Scientist: An arginine on one of the target's helices sits where both chains of an antibody Fv meet it. The target is a DUF5915 domain-containing protein from Actinomycetes, possibly just one domain of it.

Target sequence: MPHPFDVVRVVQNARREAGLDVSDRIALTIAVPEGISATIETHNAYIAHETLAKSIAVKDSLGDGYTGTVGDGHEIRVSVTKVD

Starting Fv: VH: DVQLQESGPSLVKPSQTLSLTCSVTGDSISRNFWSWIRKFPGNRLEYMGYVSSRGRTFYNPSLKSRISITRDTSKNQYYLDLNSVTTEDTATYYCANDNLDYWGQGTLVTVSA VL: DIVLTQSPATLSVTPGNSVSLSCRASQSVLSFLHWYQQKSHESPRLLIKFASTRVSGIPSRFSGSGSGTDFTLSINSVETEDFGMYFCQQSLSNNQTFGGGTKLEIK

Structure prediction before any mutation:
Amino acid sequence: MPHPFDVVRVVQNARREAGLDVSDRIALTIAVPEGISATIETHNAYIAHETLAKSIAVKDSLGDGYTGTVGDGHEIRVSVTKVD
Amino acid sequence: DVQLQESGPSLVKPSQTLSLTCSVTGDSISRNFWSWIRKFPGNRLEYMGYVSSRGRTFYNPSLKSRISITRDTSKNQYYLDLNSVTTEDTATYYCANDNLDYWGQGTLVTVSA
Amino acid sequence: DIVLTQSPATLSVTPGNSVSLSCRASQSVLSFLHWYQQKSHESPRLLIKFASTRVSGIPSRFSGSGSGTDFTLSINSVETEDFGMYFCQQSLSNNQTFGGGTKLEIK
Repeated sequence: MPHPFDVVRVVQNARREAGLDVSDRIALTIAVPEGISATIETHNAYIAHETLAKSIAVKDSLGDGYTGTVGDGHEIRVSVTKVD
Repeated sequence: DVQLQESGPSLVKPSQTLSLTCSVTGDSISRNFWSWIRKFPGNRLEYMGYVSSRGRTFYNPSLKSRISITRDTSKNQYYLDLNSVTTEDTATYYCANDNLDYWGQGTLVTVSA
Repeated sequence: DIVLTQSPATLSVTPGNSVSLSCRASQSVLSFLHWYQQKSHESPRLLIKFASTRVSGIPSRFSGSGSGTDFTLSINSVETEDFGMYFCQQSLSNNQTFGGGTKLEIK
């Protein structure tokens, strides 16, 4: 099972690739395999707090986004969008 | 298992460009962020910057006009160029991955006339 | 820049005793605070990531705590191989920074 800070690290890199400022707040969408979604749901508040996400949506797939690795080499894809 | 190895000259003259190579095995440099860090005499560590998975760079503002970090994905290498060096740039230079959990062994670069 | 202040600068300890090392950030780094050990002639070794998570292979006598601005690395029952330099590092900002280090030495 991936740790929630692995997700936070992937999102941080997605923020950096998008050129966001450290203080920008985001709408976060995470595409994960079914077995990983429980980690996102269990640790929703931690992930939102540490990534400055105003919302977190979990989906089965994303057509576009930043791909990162969590846990034992599992890939996830995230999309970050700056919000007010 | 990721391995990083620094290479380059150990002695550079003042006003020249310090150029180092980091060779990476066990991961593709196009998939991650890759960093340069240096350690001065007296045990002070300074983060120098990174090149991202998409080729975006960040440079420490104290080095901004002098530093360049580039990569060659076909060789799985990334590079440090530090222009106009002085004796104050004498340090051990490290390459490292994005989490700073895999480090090269370090290479001492002395800047001396 | 986010300044990390480590204290004490030097900590002398008899093996078997326990110690705590402090790292204070000039502004909140959330949980983006990491601890490293560096022995003479070696590269830094990551011990603790995200304030409190021990890296695989790191002995259980090492533990980390804190969030925001105040962080602690604890070593229970110090062993002789633990002597060396310890650094904290923040990764919240792009301009990542390290603390000045704590030297752990034999008393």

Colleague: That is Arg16, in a largely helical site with Phe5, Arg9, Gln12, Glu17 and Glu50. Antibody residues are marked HC or LC, for heavy or light chain, and numbered sequentially along each; unmarked residues are the target's. All structures and outcomes here are computational predictions from modelled interfaces, not measurements. Each design is compared with the template, the best so far.

Scientist: What happens with HC Asn99Asp in CDR-H3 and LC Phe32Met in CDR-L1?

Colleague: The design ranks far lower. HC Asp99 adds a salt bridge to Arg9, which the asparagine only rests against. But LC Phe32 lies against Val8, Gln12 and Glu50, and methionine loses Gln12. LC Ser31 also loses its side-chain hydrogen bonds to Tyr46 and Glu50, and HC Arg31 its salt bridge to Glu75. These losses seem to outweigh the gains.

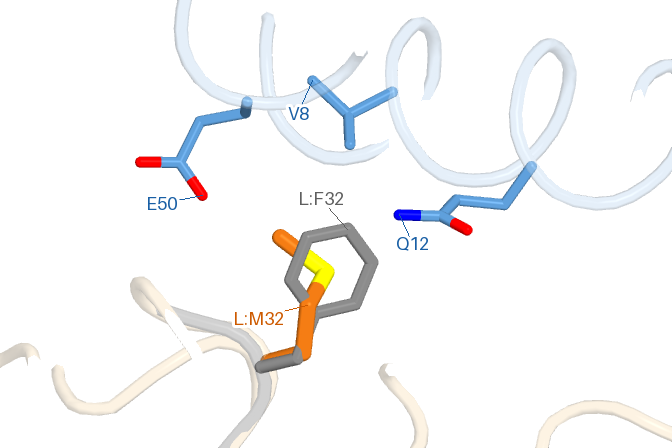
LC Phe32Met near Val8, Gln12 and Glu50, with the old side chain gray, the new one orange and target residues blue. Dashes in these pictures mark polar contacts in a single prediction; the description keeps to bonds found in a majority of the models.

Scientist: And HC Phe33Ile in CDR-H1 with LC Leu92Met in CDR-L3?

Colleague: They are strongly disfavored by the calculation, with no reliable placement of the antibody. HC Phe33 normally covers Asn13, Arg16, Glu17 and Tyr66, a spread that isoleucine may be unable to span. LC Leu92 touches Val22 and bonds to Gln12 through its backbone. Either mutation could be responsible.

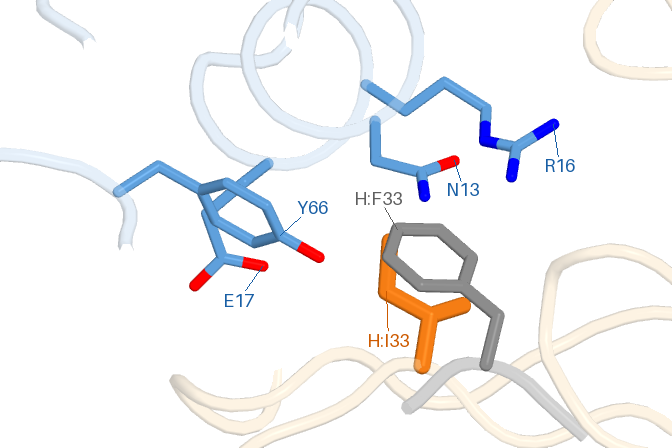
HC Phe33Ile beside Asn13, Arg16, Glu17 and Tyr66.

Scientist: How about HC Tyr50Ile in CDR-H2 and LC Leu30Phe in CDR-L1?

Colleague: That pair is predicted to bind much worse. In the template, HC Tyr50 leans on Arg16 and LC Leu30 on Glu50. Removing one ring could leave the arginine unsupported, and adding the other could crowd the glutamate, but the new arrangement is too uncertain to tell.

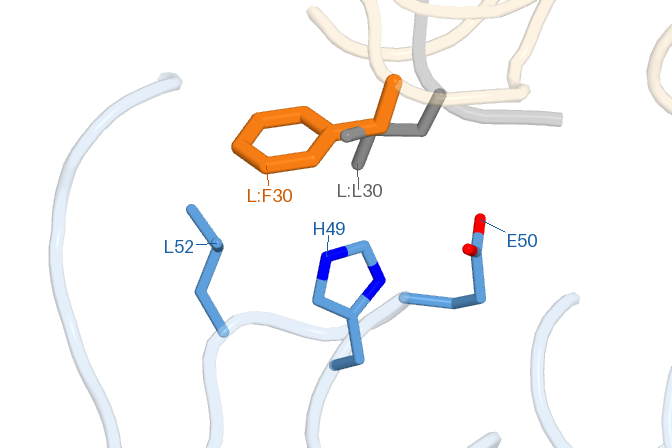
LC Leu30Phe with His49, Glu50 and Leu52.

Scientist: What of HC Arg56Tyr in CDR-H2 with LC Ser93Gly in CDR-L3?

Colleague: The design ranks far lower, without a dependable binding geometry. HC Arg56 lies along Glu17 and hydrogen-bonds to the backbone of Arg16 and Glu17, which tyrosine would probably struggle to copy. LC Ser93 only grazes Arg16, though glycine might loosen its loop.

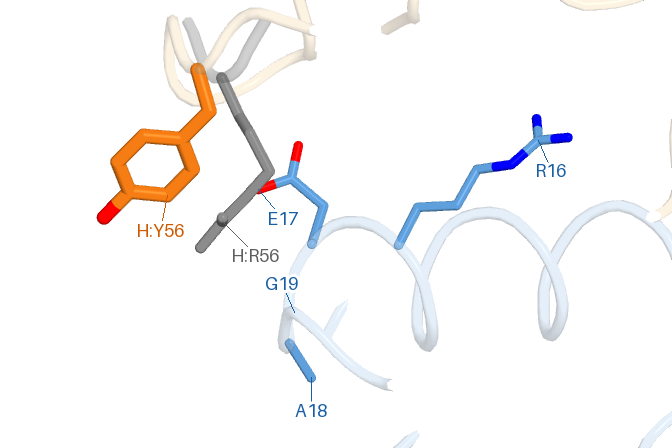
HC Arg56Tyr near Arg16, Glu17, Ala18 and Gly19.

Scientist: Suppose we take HC Arg54Glu in CDR-H2 and LC Leu92Ile.

Colleague: They are predicted to destabilize the complex severely, leaving its orientation unresolved. HC Arg54 rests on Glu17, bonds to it through the main chain and reaches the backbone of Gly65. Glutamate there plausibly repels Glu17, while branching at LC 92 might disturb the fit against Val22.

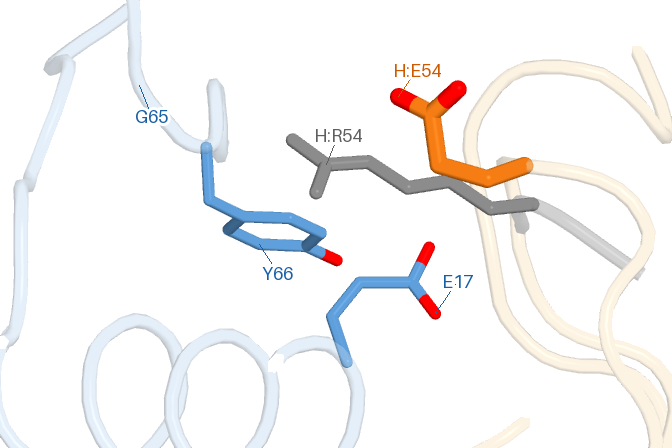
HC Arg54Glu alongside Glu17, Gly65 and Tyr66.

Scientist: How do HC Phe33Asn and LC Gln96His, in CDR-L3, fare?

Colleague: The modelled interface deteriorates sharply, and no trustworthy arrangement emerges. A small polar amide replaces the broad ring over Asn13, Arg16, Glu17 and Tyr66. LC Gln96 merely brushes Arg16, so the lost ring is the likelier cause.

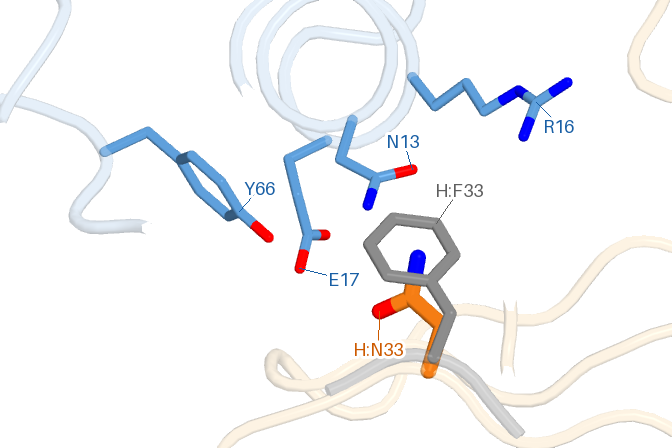
HC Phe33Asn, overlaid on the template's pose, with Asn13, Arg16, Glu17 and Tyr66.

Scientist: What about LC Thr53Ser in CDR-L2 and LC Asn94Asp in CDR-L3?

Colleague: This design ranks higher and becomes the template. LC Ser53 keeps the threonine's contact with Phe5. At LC 94, a hydrogen bond to Arg16 becomes a salt bridge, although LC Ser91 loses its backbone bond to that arginine. Adding a complementary charge with little change of shape probably helps, but the mutations aren't tested separately.

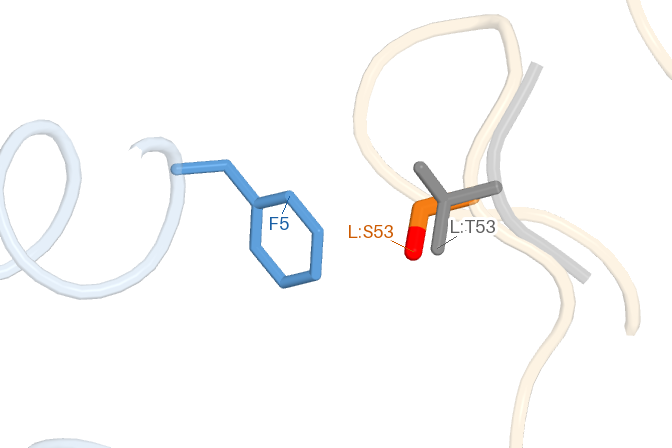
LC Thr53Ser next to Phe5.

Scientist: And HC Phe33Asn combined with HC Ser52Glu in CDR-H2?

Colleague: The calculation strongly disfavors them and finds no convincing fit. Besides losing the ring at HC 33, the design replaces a serine that hydrogen-bonds to Glu17 with a longer acid, which would be expected to repel it.

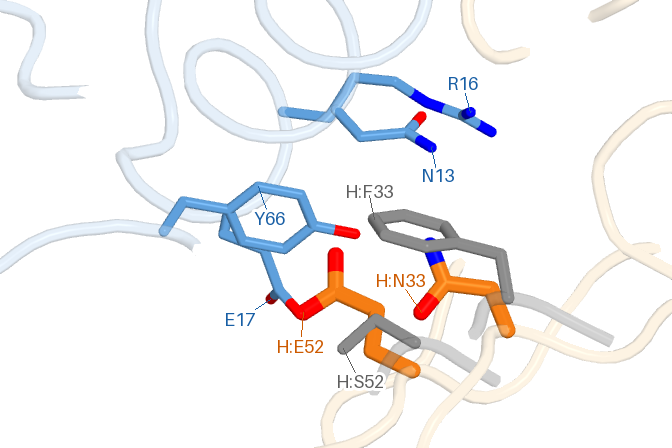
HC Phe33Asn and HC Ser52Glu, superposed on the template's pose, with Asn13, Arg16, Glu17 and Tyr66.

Scientist: What comes of LC Ser31Tyr in CDR-L1 and LC Ser53Trp?

Colleague: Predicted binding is much worse, and the antibody's position is uncertain. LC Ser31 hydrogen-bonds to Tyr46 and Glu50, also holding the latter through its backbone, while LC Ser53 sits against Phe5. Large rings may simply not fit in one or both places.

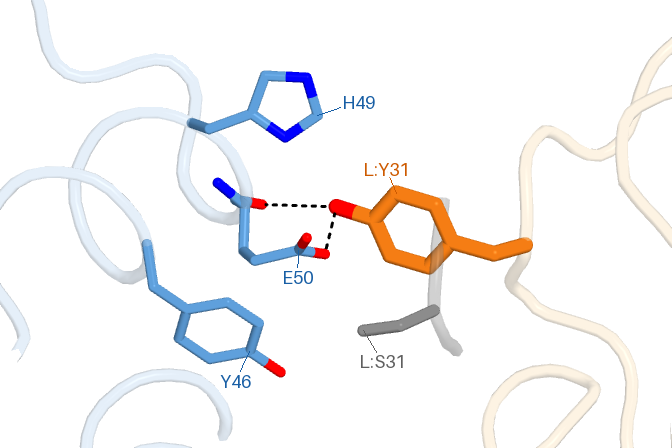
LC Ser31Tyr near Tyr46, His49 and Glu50.

Scientist: How does LC Leu30Glu do with LC Phe32Tyr?

Colleague: It ranks far below the template, with no credible docking. Both original residues touch Glu50. The mutations put a negative charge beside that acid and add a hydroxyl to the ring lying against Val8 and Gln12; either could upset the fit.

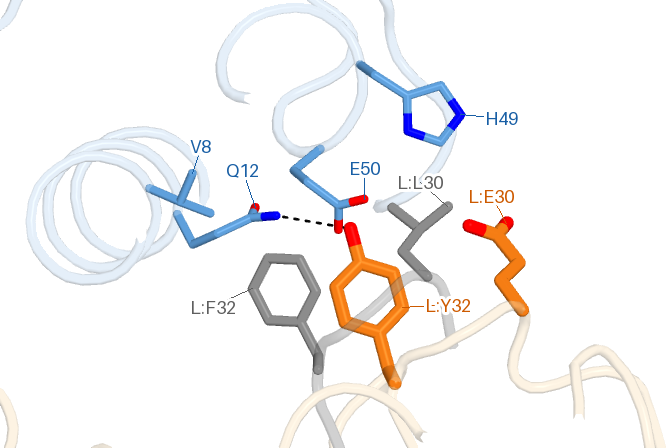
LC Phe32Tyr and LC Leu30Glu with Val8, Gln12, His49 and Glu50.

Scientist: And LC Leu30Gln with LC Ser93Met?

Colleague: The modelled interface improves, and both are carried forward. Where leucine only leans on Glu50, LC Gln30 hydrogen-bonds to its backbone. LC Met93 settles against Val22, which serine hardly reaches. LC Ser91 regains its bond to Arg16, though LC Phe32 slips off Glu50. A neutral hydrogen-bond donor and a longer nonpolar chain each seem suited to their neighbors, so either may contribute.

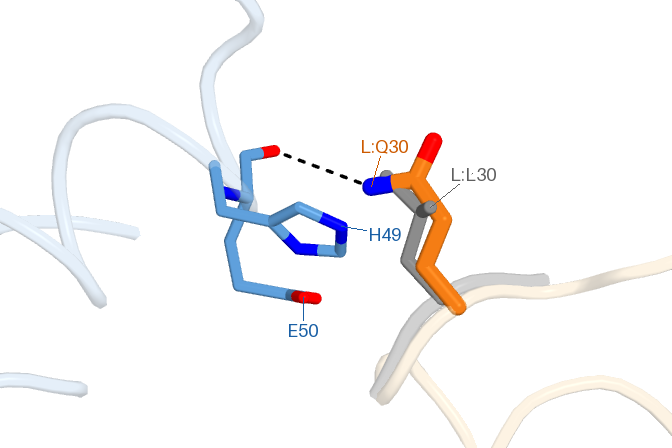
LC Leu30Gln beside His49 and Glu50.

Scientist: What do HC Asn32Asp in CDR-H1 and HC Arg54Ser do?

Colleague: The ranking is essentially unchanged, so the template stays. Neither residue at HC 32 makes a lasting target contact. HC Ser54 keeps the backbone bond to Glu17 and adds one from its hydroxyl, perhaps offsetting the arginine's lost packing and bond to Gly65. HC Asp98 also picks up a salt bridge to Arg9.

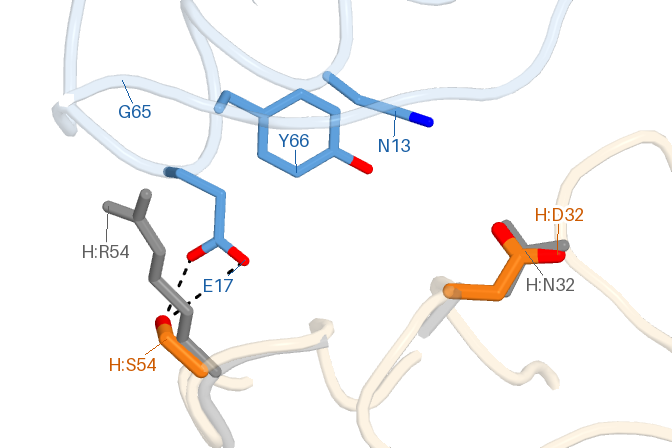
HC Arg54Ser and HC Asn32Asp with Asn13, Glu17, Gly65 and Tyr66.

Scientist: How about LC Phe32Met with LC Ser91Asp in CDR-L3?

Colleague: They are predicted to destabilize the complex greatly. Methionine keeps Val8 but loses Gln12, and LC Asp91 retains the backbone bond to Arg16 but not to Gln12. LC Gln30 loses its bond to Glu50, and LC Ser31 its side-chain bonds to Tyr46 and Glu50. Both designs with LC Met32 disrupt LC Ser31 this way, suggesting that the ring positions the loop.

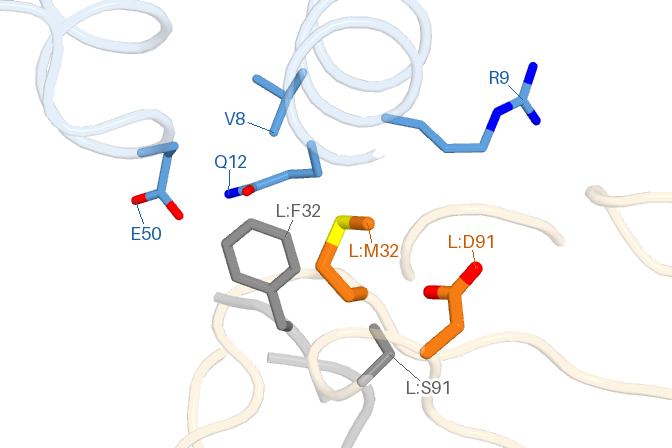
LC Phe32Met and LC Ser91Asp near Val8, Arg9, Gln12 and Glu50.

Scientist: And HC Phe33Ile together with LC Gln30Glu?

Colleague: That design ranks much lower and has no well-defined binding mode. Glutamate lacks the amide hydrogens that LC Gln30 offers the Glu50 backbone, and it brings like charges together. The ring over Asn13, Arg16, Glu17 and Tyr66 is gone too, so the effects can't be separated.

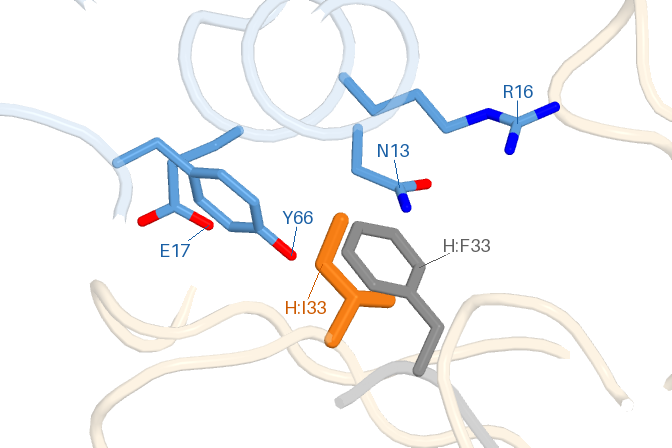
HC Phe33Ile among Asn13, Arg16, Glu17 and Tyr66.

Scientist: What happens when HC Asn32Asp joins LC Gln96Glu?

Colleague: Predicted binding is about the same, and neither is kept. HC Asp32 still has no steady partner. LC Glu96 turns a glancing contact with Arg16 into a salt bridge, perhaps adding little because LC Asp94 already pairs with that arginine.

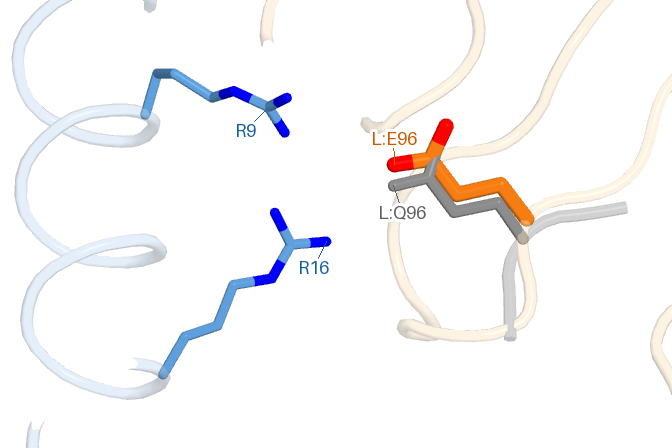
LC Gln96Glu with Arg9 and Arg16.

Scientist: And HC Arg54Ser with LC Gln96Glu?

Colleague: They rank about level with the template, which stays. HC Ser54 again trades the arginine's contacts for a hydroxyl bond to Glu17, LC Glu96 bridges to Arg16, and LC Phe50 gains contact with Val8. Extra contacts alone don't guarantee a higher rank.

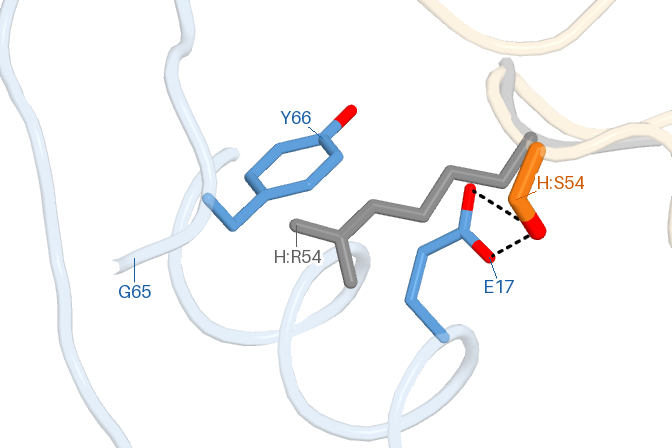
HC Arg54Ser near Glu17, Gly65 and Tyr66.

Scientist: What about HC Asn32Asp with HC Asp98Pro in CDR-H3?

Colleague: This pair is favored by the calculation and becomes the template. Proline gives up the aspartate's hydrogen bond to Asn13 and has no steady contact itself, but HC Asp32 now forms a salt bridge with Arg9. HC Asn97 bonds to that arginine and HC Leu100 rests against it, while HC Asn99 lets go. LC Phe32 regains Glu50, and HC Phe33 loses Tyr66. Since HC Asp32 brings no gain in its other pairings, proline may reshape the loop or remove a competing acid.

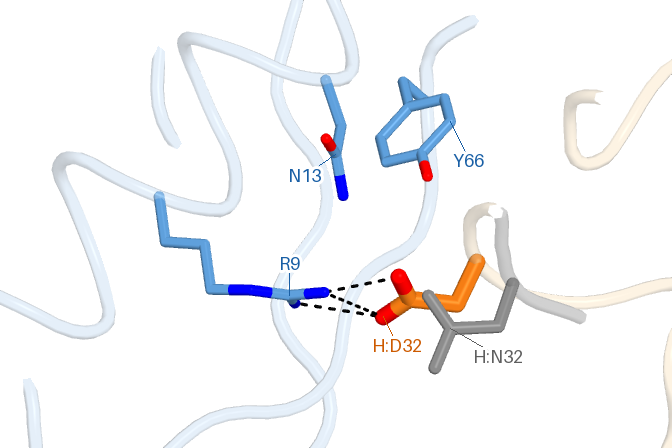
HC Asn32Asp with Arg9, Asn13 and Tyr66.

Scientist: Which design is best overall?

Colleague: That one, which ranks far above the start and has a confidently predicted interface. It carries HC Asn32Asp and Asp98Pro, with LC Leu30Gln, Thr53Ser, Ser93Met and Asn94Asp.

Final Fv: VH: DVQLQESGPSLVKPSQTLSLTCSVTGDSISRDFWSWIRKFPGNRLEYMGYVSSRGRTFYNPSLKSRISITRDTSKNQYYLDLNSVTTEDTATYYCANPNLDYWGQGTLVTVSA VL: DIVLTQSPATLSVTPGNSVSLSCRASQSVQSFLHWYQQKSHESPRLLIKFASSRVSGIPSRFSGSGSGTDFTLSINSVETEDFGMYFCQQSLMDNQTFGGGTKLEIK

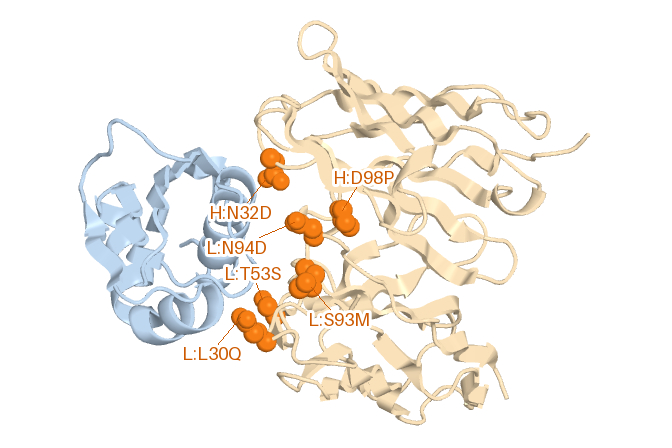
The whole final complex, with the target pale blue, the antibody pale orange and side chains that differ from the start as orange spheres.

Scientist: So what does this target want from a binder?

Colleague: The predictions favor acids facing its arginines: LC Asp94 at Arg16, and HC Asp32 at Arg9 when accompanied by HC Pro98. Its glutamates suit hydrogen-bond donors: HC Ser52 and HC Ser53 at Glu17, with arginine or serine at HC 54, and LC Gln30 and LC Ser31 at Glu50. Phenylalanines at HC 33 and LC 32 cover the helical surface, LC Phe50 meets Phe5, and LC Leu92 and LC Met93 give Val22 nonpolar partners.

Because the mutations come in pairs, the warnings are inferences. The predictions argue against acids beside Glu17 or Glu50, bulky rings at LC 30, 31 or 53, and replacing HC Phe33, HC Arg56 or LC Phe32.